Shaping a minibinder for a carboxypeptidase regulatory-like domain

The site on this target, a carboxypeptidase regulatory-like domain-containing protein from Burkholderiaceae, posed a mixed chemical problem. A valine and a phenylalanine offered nonpolar surface, a strand offered backbone hydrogen bonds, and acidic and amide side chains lay nearby. A binder had to cover the greasy patch without depriving those polar groups of partners.

The target sequence: MQYLRNVSRFAVAAALAAGLAAGATGAYAQSDGLPAARQQGDVTFVSGGVGQDESTAFQRNEPKWPLALRFTGKGGEFLADVHVRIVDGKGAEVLKTDARGPYMLVKVPPGRYTVQASYQGSDESRAVTVGAKGGAKAAFQWSAQ

The starting minibinder, 75 residues long: DIYQLVYDSLSEKDKKEFERLMKSHPKVEIFASDNYSEDEIRKGNFKNGGVWLRDGSKFYQIKSKKQLLKVLKSL

Here is the predicted structure of the unmutated complex.
Amino acid sequence: MQYLRNVSRFAVAAALAAGLAAGATGAYAQSDGLPAARQQGDVTFVSGGVGQDESTAFQRNEPKWPLALRFTGKGGEFLADVHVRIVDGKGAEVLKTDARGPYMLVKVPPGRYTVQASYQGSDESRAVTVGAKGGAKAAFQWSAQ
Amino acid sequence: DIYQLVYDSLSEKDKKEFERLMKSHPKVEIFASDNYSEDEIRKGNFKNGGVWLRDGSKFYQIKSKKQLLKVLKSL
Repeated sequence: MQYLRNVSRFAVAAALAAGLAAGATGAYAQSDGLPAARQQGDVTFVSGGVGQDESTAFQRNEPKWPLALRFTGKGGEFLADVHVRIVDGKGAEVLKTDARGPYMLVKVPPGRYTVQASYQGSDESRAVTVGAKGGAKAAFQWSAQ
Repeated sequence: DIYQLVYDSLSEKDKKEFERLMKSHPKVEIFASDNYSEDEIRKGNFKNGGVWLRDGSKFYQIKSKKQLLKVLKSL
């Protein structure tokens, strides 16, 4: 019984490696330290950043992603449960999700976007331009309490 | 158990204050990141950021014993 669970663990790891690499075949680097990517429509994104290694992984990967978001309190706290909505230059919603931690990385085509973020009923909005080189950033900060 | 590791790393005075503050905030959680070092915590070295407090959707990364008590007092 123990080895059946181990076999299942190995099979899942292999499938995830192949599945994550399906769109980018060189993805032997599942060990970029980020949480599992999620997809909504055509948008791939990652959310998290609680924990020393995970927050470092997000910071290291921000320049490599088209769009990086950060969510903090003015007292320096890291926030989860931020409600995020991203619309493109035509006003179409391309992502609507809740952040699982203070960092989010988003893969979208180059273009102009509006990032809307809400924490405990307090709404913030940022216009961002995503270039072909990646590394666009938007930081959101709310009053502590 | 991260609570016990942190507790044991504190001076006798700070142990009493830490215990009092944690009891005053029963919904606050203390937890370790995925790669924390027990040995560093036992020595009282939180600089690597392996010790965390959670208060609902707010997360505080604790990098010193002084910061730990300061954050708890501010809750």

All structures and outcomes here were computed rather than measured, so every effect on binding should be read as a prediction.

At the start, binder Phe31 lay against target Val50, and binder Trp52 against target Gly51 and Phe78. On the binder's third strand, Phe59 touched target Val50, Phe78 and Ala80, Tyr60 rested on target Glu77, and Gln61 hydrogen-bonded to target Gln52. Backbone hydrogen bonds joined binder Phe59 and Ser57 to target Phe78 and Ala80, respectively. In the binder's loops, Ser57 also bonded to target Tyr119, and Asn35 to target Asp53. Each round altered the best design so far, called the parent sequence.

Round 1 combined F31Y, F59L and Y60F, and predicted binding was weaker. No reliable pose emerged. The substitutions added a hydroxyl near target Val50, removed a ring beside Phe78 and removed a hydroxyl near Glu77, but their effects could not be separated.

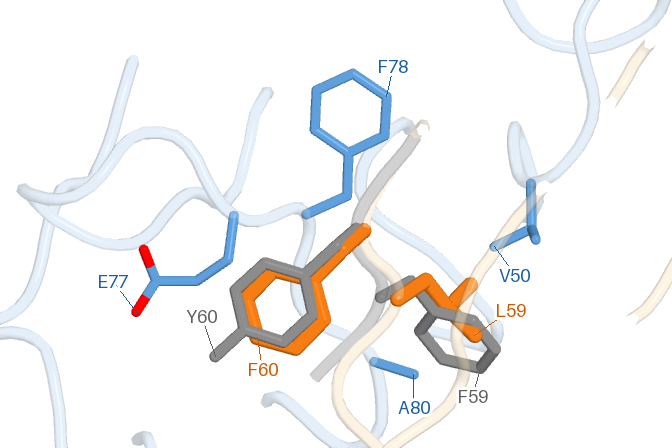
F59L and Y60F near target Val50, Glu77, Phe78 and Ala80, with old side chains gray, new ones orange and target residues blue. These views use one predicted model apiece and draw its polar contacts as dashes; the description keeps to bonds found in a majority of the models.

Round 2 made Q61M alone, and the predicted effect was positive. Glutamine's hydrogen bond to target Gln52 gave way to methionine packing against both Gln52 and Phe78, suggesting that a flexible nonpolar chain fitted there. The binder also shifted, so that its Ser33 bonded to the backbone of target Gln52 and its Lys58 met target Glu77. This became the parent sequence.

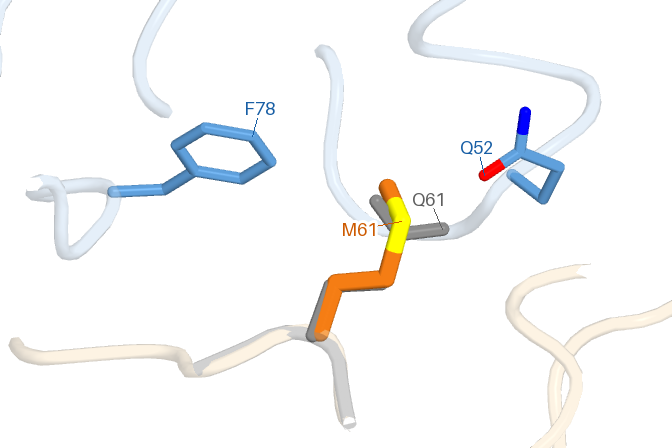
Q61M beside target Gln52 and Phe78.

With W52H and F59V in round 3, the design was far less likely to bind, by the model, and could not be placed with confidence. Trp52, on the binder's second strand, had covered target Val50, Gly51 and Phe78, while binder Phe59 had also touched Val50. Shrinking both probably left too little nonpolar surface to cover the patch.

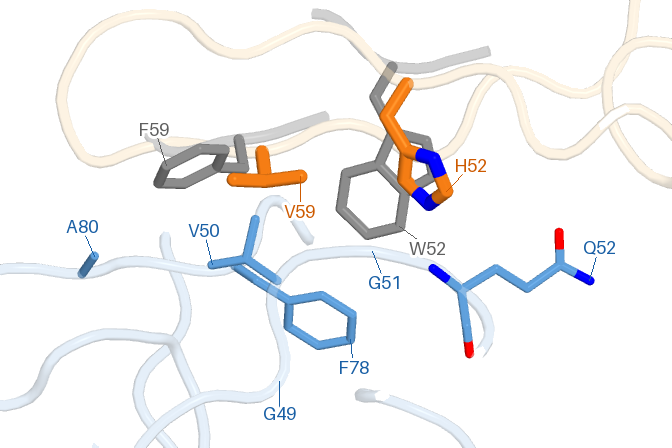
W52H and F59V with target Val50, Gly51 and Phe78.

Round 4 tested F59I by itself, which weakened predicted binding. Isoleucine kept the backbone bond to target Phe78 and the contact with Val50, and added packing on Phe78. However, the pose moved. Binder Ser33 traded its hydrogen bond for packing, binder Trp52 left target Val50 and gained Gln52, and binder Lys58 lost target Leu79. Those rearrangements may have outweighed the local gain.

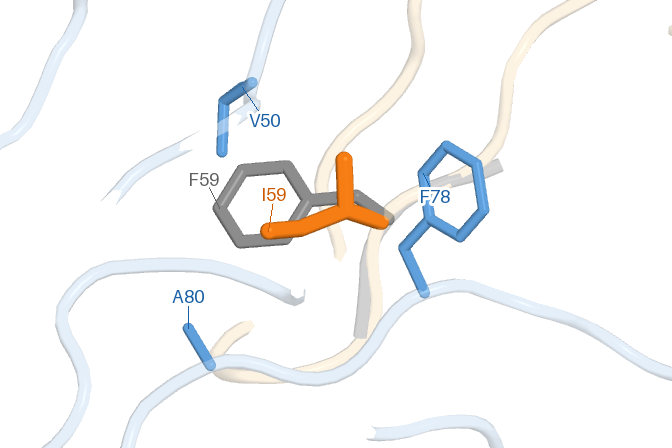
F59I near target Val50, Phe78 and Ala80.

Round 5 paired F59I with Y60W, and predicted binding was stronger. Binder Ile59 again reached target Val50 and Phe78, while Trp60 lay on target Glu77, as tyrosine had. The pose shifted, costing binder Lys58 and Met61 their packing on target Leu79 and Gln52, respectively. Since only Y60W distinguished this variant from round 4, tryptophan made the difference alongside Ile59, perhaps by offering a broader face to the glutamate's methylene groups. Both substitutions were carried forward.

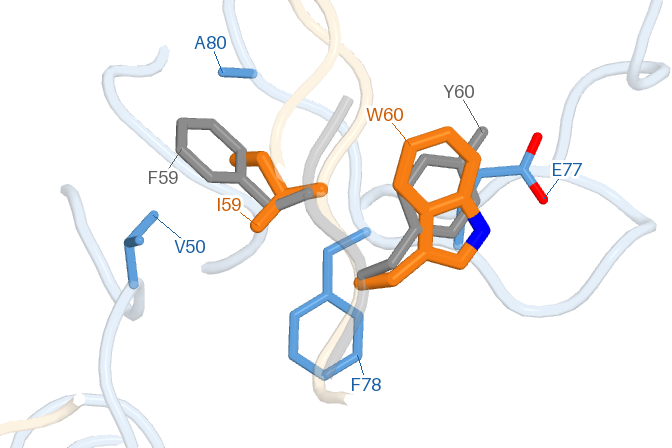
F59I and Y60W beside target Val50, Glu77 and Phe78.

In round 6, I59V and M61D had a strongly negative predicted effect, leaving no dependable pose. Valine removed a carbon from the side chain covering target Val50 and Phe78, and aspartate put a charge where methionine had only grazed target Gln52. Either change, or the combination, could have been responsible.

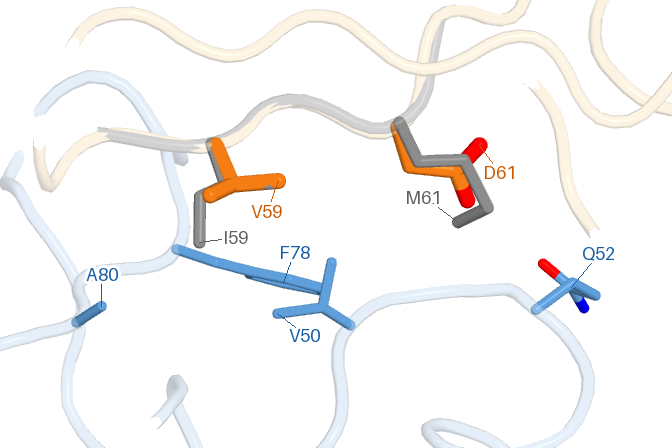
I59V and M61D with target Val50, Gln52 and Phe78.

S33T and S57L, both in binder loops, made predicted binding much weaker in round 7. The model did not settle on a complex. Ser33 had bonded to the backbone of target Gln52, and Ser57 had nestled against target Asp81 and Tyr119. Leucine could not supply a side-chain hydrogen bond to that tyrosine, and added bulk may have crowded either position.

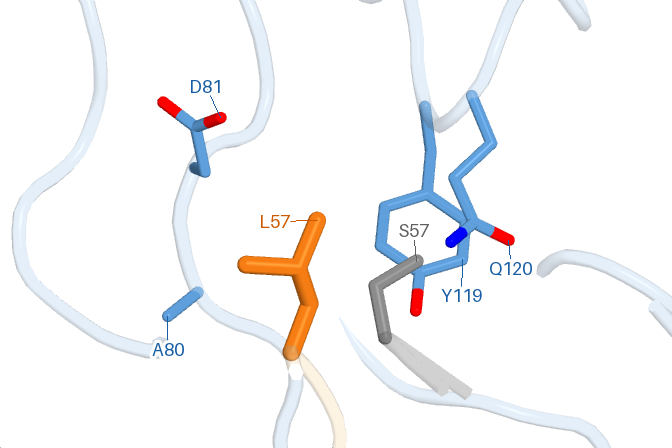
S57L near target Ala80, Asp81 and Tyr119.

Round 8 introduced E38P and I59F, and predicted binding was essentially unchanged. Position 38, in the binder's third helix, made no lasting target contact in either form. Phe59 kept the backbone bond to target Phe78 but stopped packing against it, while binder Met61 gained that contact, possibly an even trade. The parent sequence was retained.

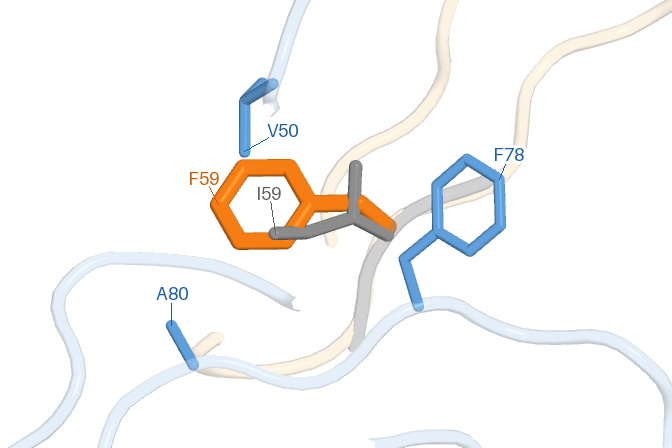
I59F beside target Val50, Phe78 and Ala80.

W52R and I59F left the round 9 design much less likely to bind, by the model, with no trustworthy pose. Because I59F had appeared tolerable in round 8, suspicion fell on Arg52. A narrow, charged side chain was probably a poor replacement for an indole ring spanning target Val50, Gly51, Gln52 and Phe78.

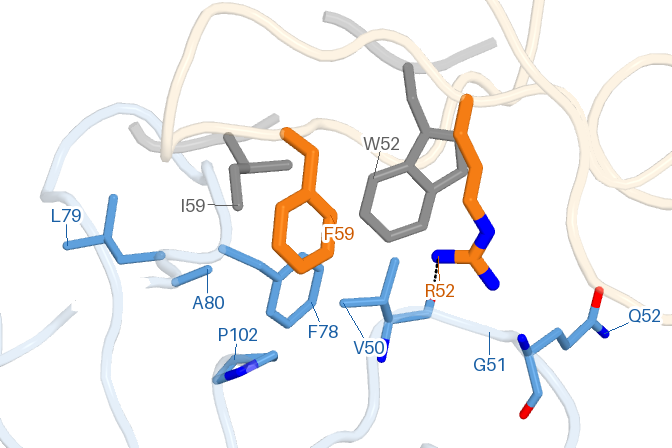
W52R and I59F with target Val50, Gly51, Gln52 and Phe78.

For W52P and S57F in round 10, the predicted effect was sharply negative. The binder's placement was uncertain, but chemistry suggested two causes. Proline removed the indole and a backbone NH from a strand, and phenylalanine put a large ring where serine had hydrogen-bonded to target Tyr119.

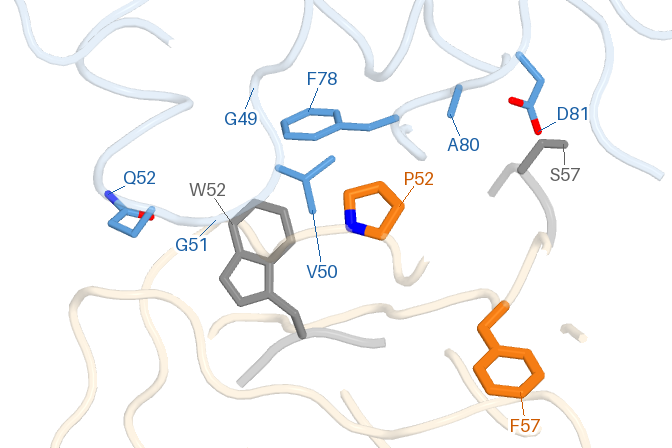
W52P and S57F near target Val50, Phe78, Ala80 and Asp81.

Round 11 brought together N35D, W52R and I59F, and predicted binding was far weaker. As in round 9, which shared two of these substitutions, no convincing complex formed. Binder Asn35 had bonded to target Asp53, so an aspartate there risked repulsion, although losing Trp52 may have been enough.

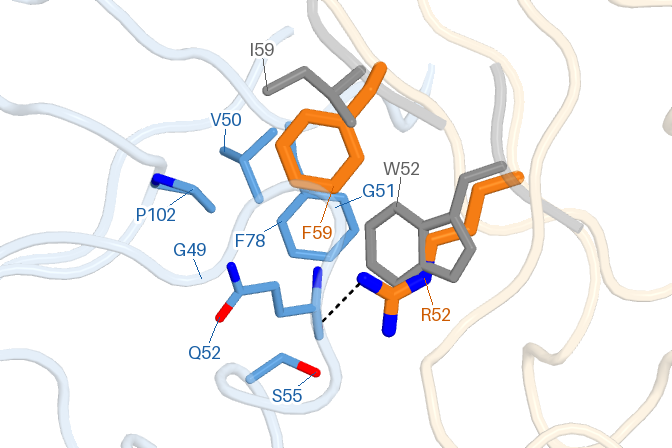
W52R and I59F beside target Val50, Gln52, Ser55 and Phe78.

In round 12, N35Y, N48L and K58E greatly weakened predicted binding. In a shifted pose, Tyr35 packed on target Asp53 instead of bonding to it, and reached target Tyr3 and Arg5. Leu48 touched target Met1 and made a backbone hydrogen bond with Gln52, which asparagine had only brushed. Where lysine had packed on target Glu77, Glu58 now set two negative charges close together, and binder Ser57 switched its hydrogen bond from target Tyr119 to Asp81. Repulsion and displaced bonds plausibly cost more than the new contacts supplied.

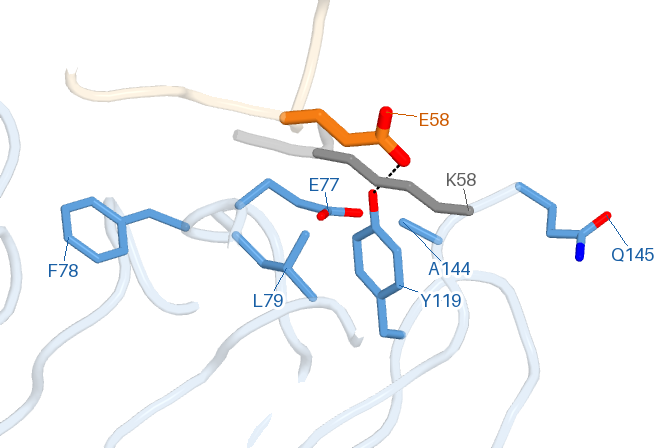
K58E with target Glu77, Phe78 and Leu79.

In round 13, F46K, G50R and M61D made predicted binding much stronger. Loop position 46 still had no stable target contact, but Arg50 packed against target Gln52, which glycine had not reached. Asp61 only skimmed target Gln52 and Phe78. Binder Trp52 gained a hydrogen bond to Gln52, and binder Ser33 and the Asp34 backbone replaced Asn35 as partners of target Asp53. Arginine's long chain may have helped organize this polar edge, though no variant isolated it. M61D, also present in round 6, was evidently acceptable here. All three entered the parent sequence.

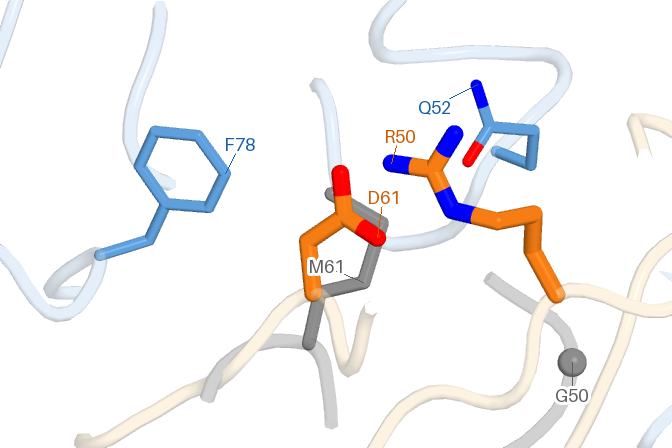
G50R and M61D near target Gln52 and Phe78.

Round 14 tried F31M, D34L and D61W, with a large negative predicted effect. Met31 lost the hold that phenylalanine had on target Val50 and Gly51. Leu34 removed a like charge near target Asp53 but also lost the backbone bond to it. Trp61 gained packing on target Gln52, Ser55 and Phe78, while in the altered pose binder Trp52 lost its bond to the first and its packing on the other two. The two tryptophans may have competed for one surface.

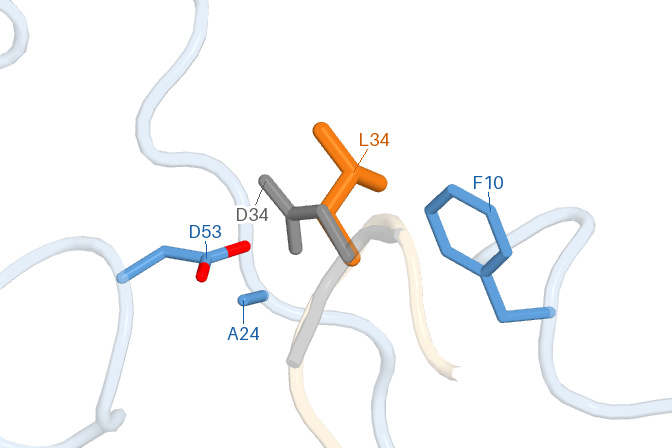
D34L with target Phe10, Ala24 and Asp53.

After D1S, I2E and E29R in round 15, the design was less likely to bind, by the model. None of these positions touched the target consistently, before or after. Target Asp53 exchanged its bond with binder Asp34 for one with Asn35, but the contacts did not clearly explain the decline.

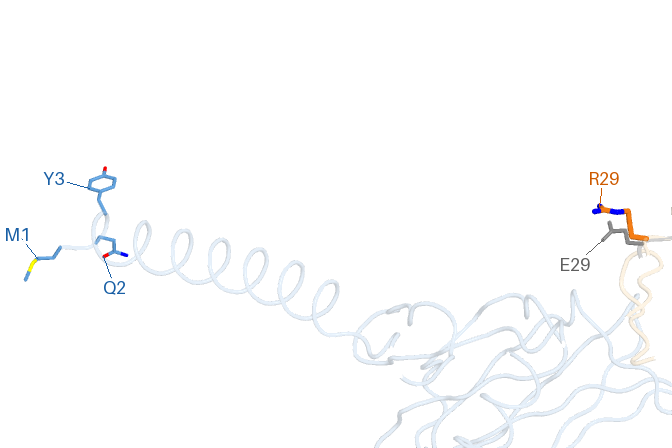
E29R with target Met1, Gln2 and Tyr3.

Round 16 restored three starting residues through R50G, I59F and W60Y, and predicted binding became far weaker. No well-defined pose remained. The changes removed the arginine lying on target Gln52 and shrank the ring on Glu77. Given round 8, those seemed likelier causes than the return of phenylalanine beside target Val50.

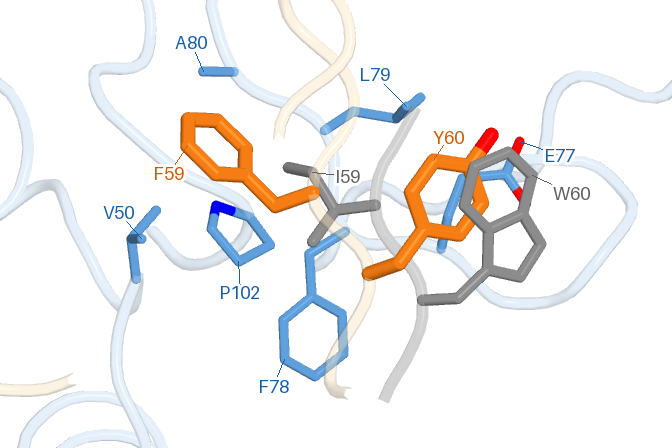
I59F and W60Y near target Val50, Glu77 and Phe78.

The predicted effect of R54P, S57T and I59V in round 17 was strongly negative, and the binder could not be positioned reliably. Arg54 had only light contact with target Val50, Ala80 and Arg100, but proline could have distorted the strand carrying binder Trp52. Threonine added a branch near target Tyr119, and valine shortened the reach toward target Val50 and Phe78. The parent sequence stood.

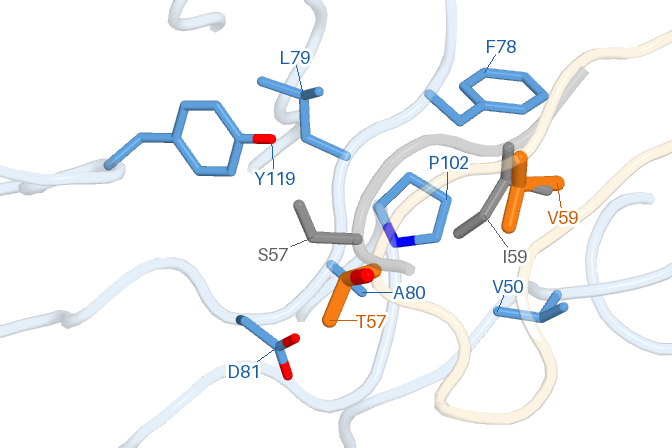
S57T and I59V beside target Val50, Phe78, Asp81 and Tyr119.

The best design came from round 13 and differed from the start by F46K, G50R, F59I, Y60W and Q61D. Its interface was confidently modelled, and its predicted binding was much stronger than the starting design's.

Its sequence: DIYQLVYDSLSEKDKKEFERLMKSHPKVEIFASDNYSEDEIRKGNKKNGRVWLRDGSKIWDIKSKKQLLKVLKSL

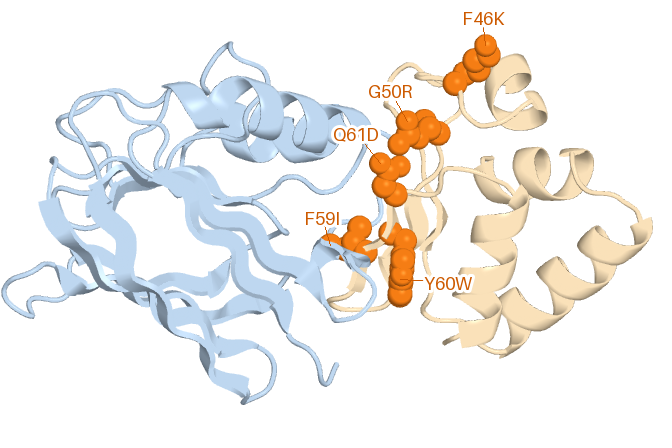
The whole final complex, with the target pale blue, the binder pale orange and side chains that differ from the start as orange spheres.

For this target, the predictions favored broad nonpolar cover over Val50, Gly51 and Phe78, supplied by binder Phe31, Trp52 and Ile59. Isoleucine was unfavorable alone but worked with Trp60 lying on target Glu77, and phenylalanine at 59 appeared comparable in that setting. They also favored backbone bonds from binder positions 57 and 59 to target Ala80 and Phe78, with a small serine at 57 bonding to target Tyr119. At the polar edge, the preferred arrangement placed binder Arg50 against target Gln52, with binder Ser33 and the Asp34 backbone bonding to target Asp53.

The changes to avoid were less certain, since they came in combinations. The predictions disfavored designs that replaced binder Trp52 or Phe31, enlarged Ser57, shortened position 59 to valine, put an acid at 58 beside target Glu77, or added a tryptophan at 61 on the surface that Trp52 already covered.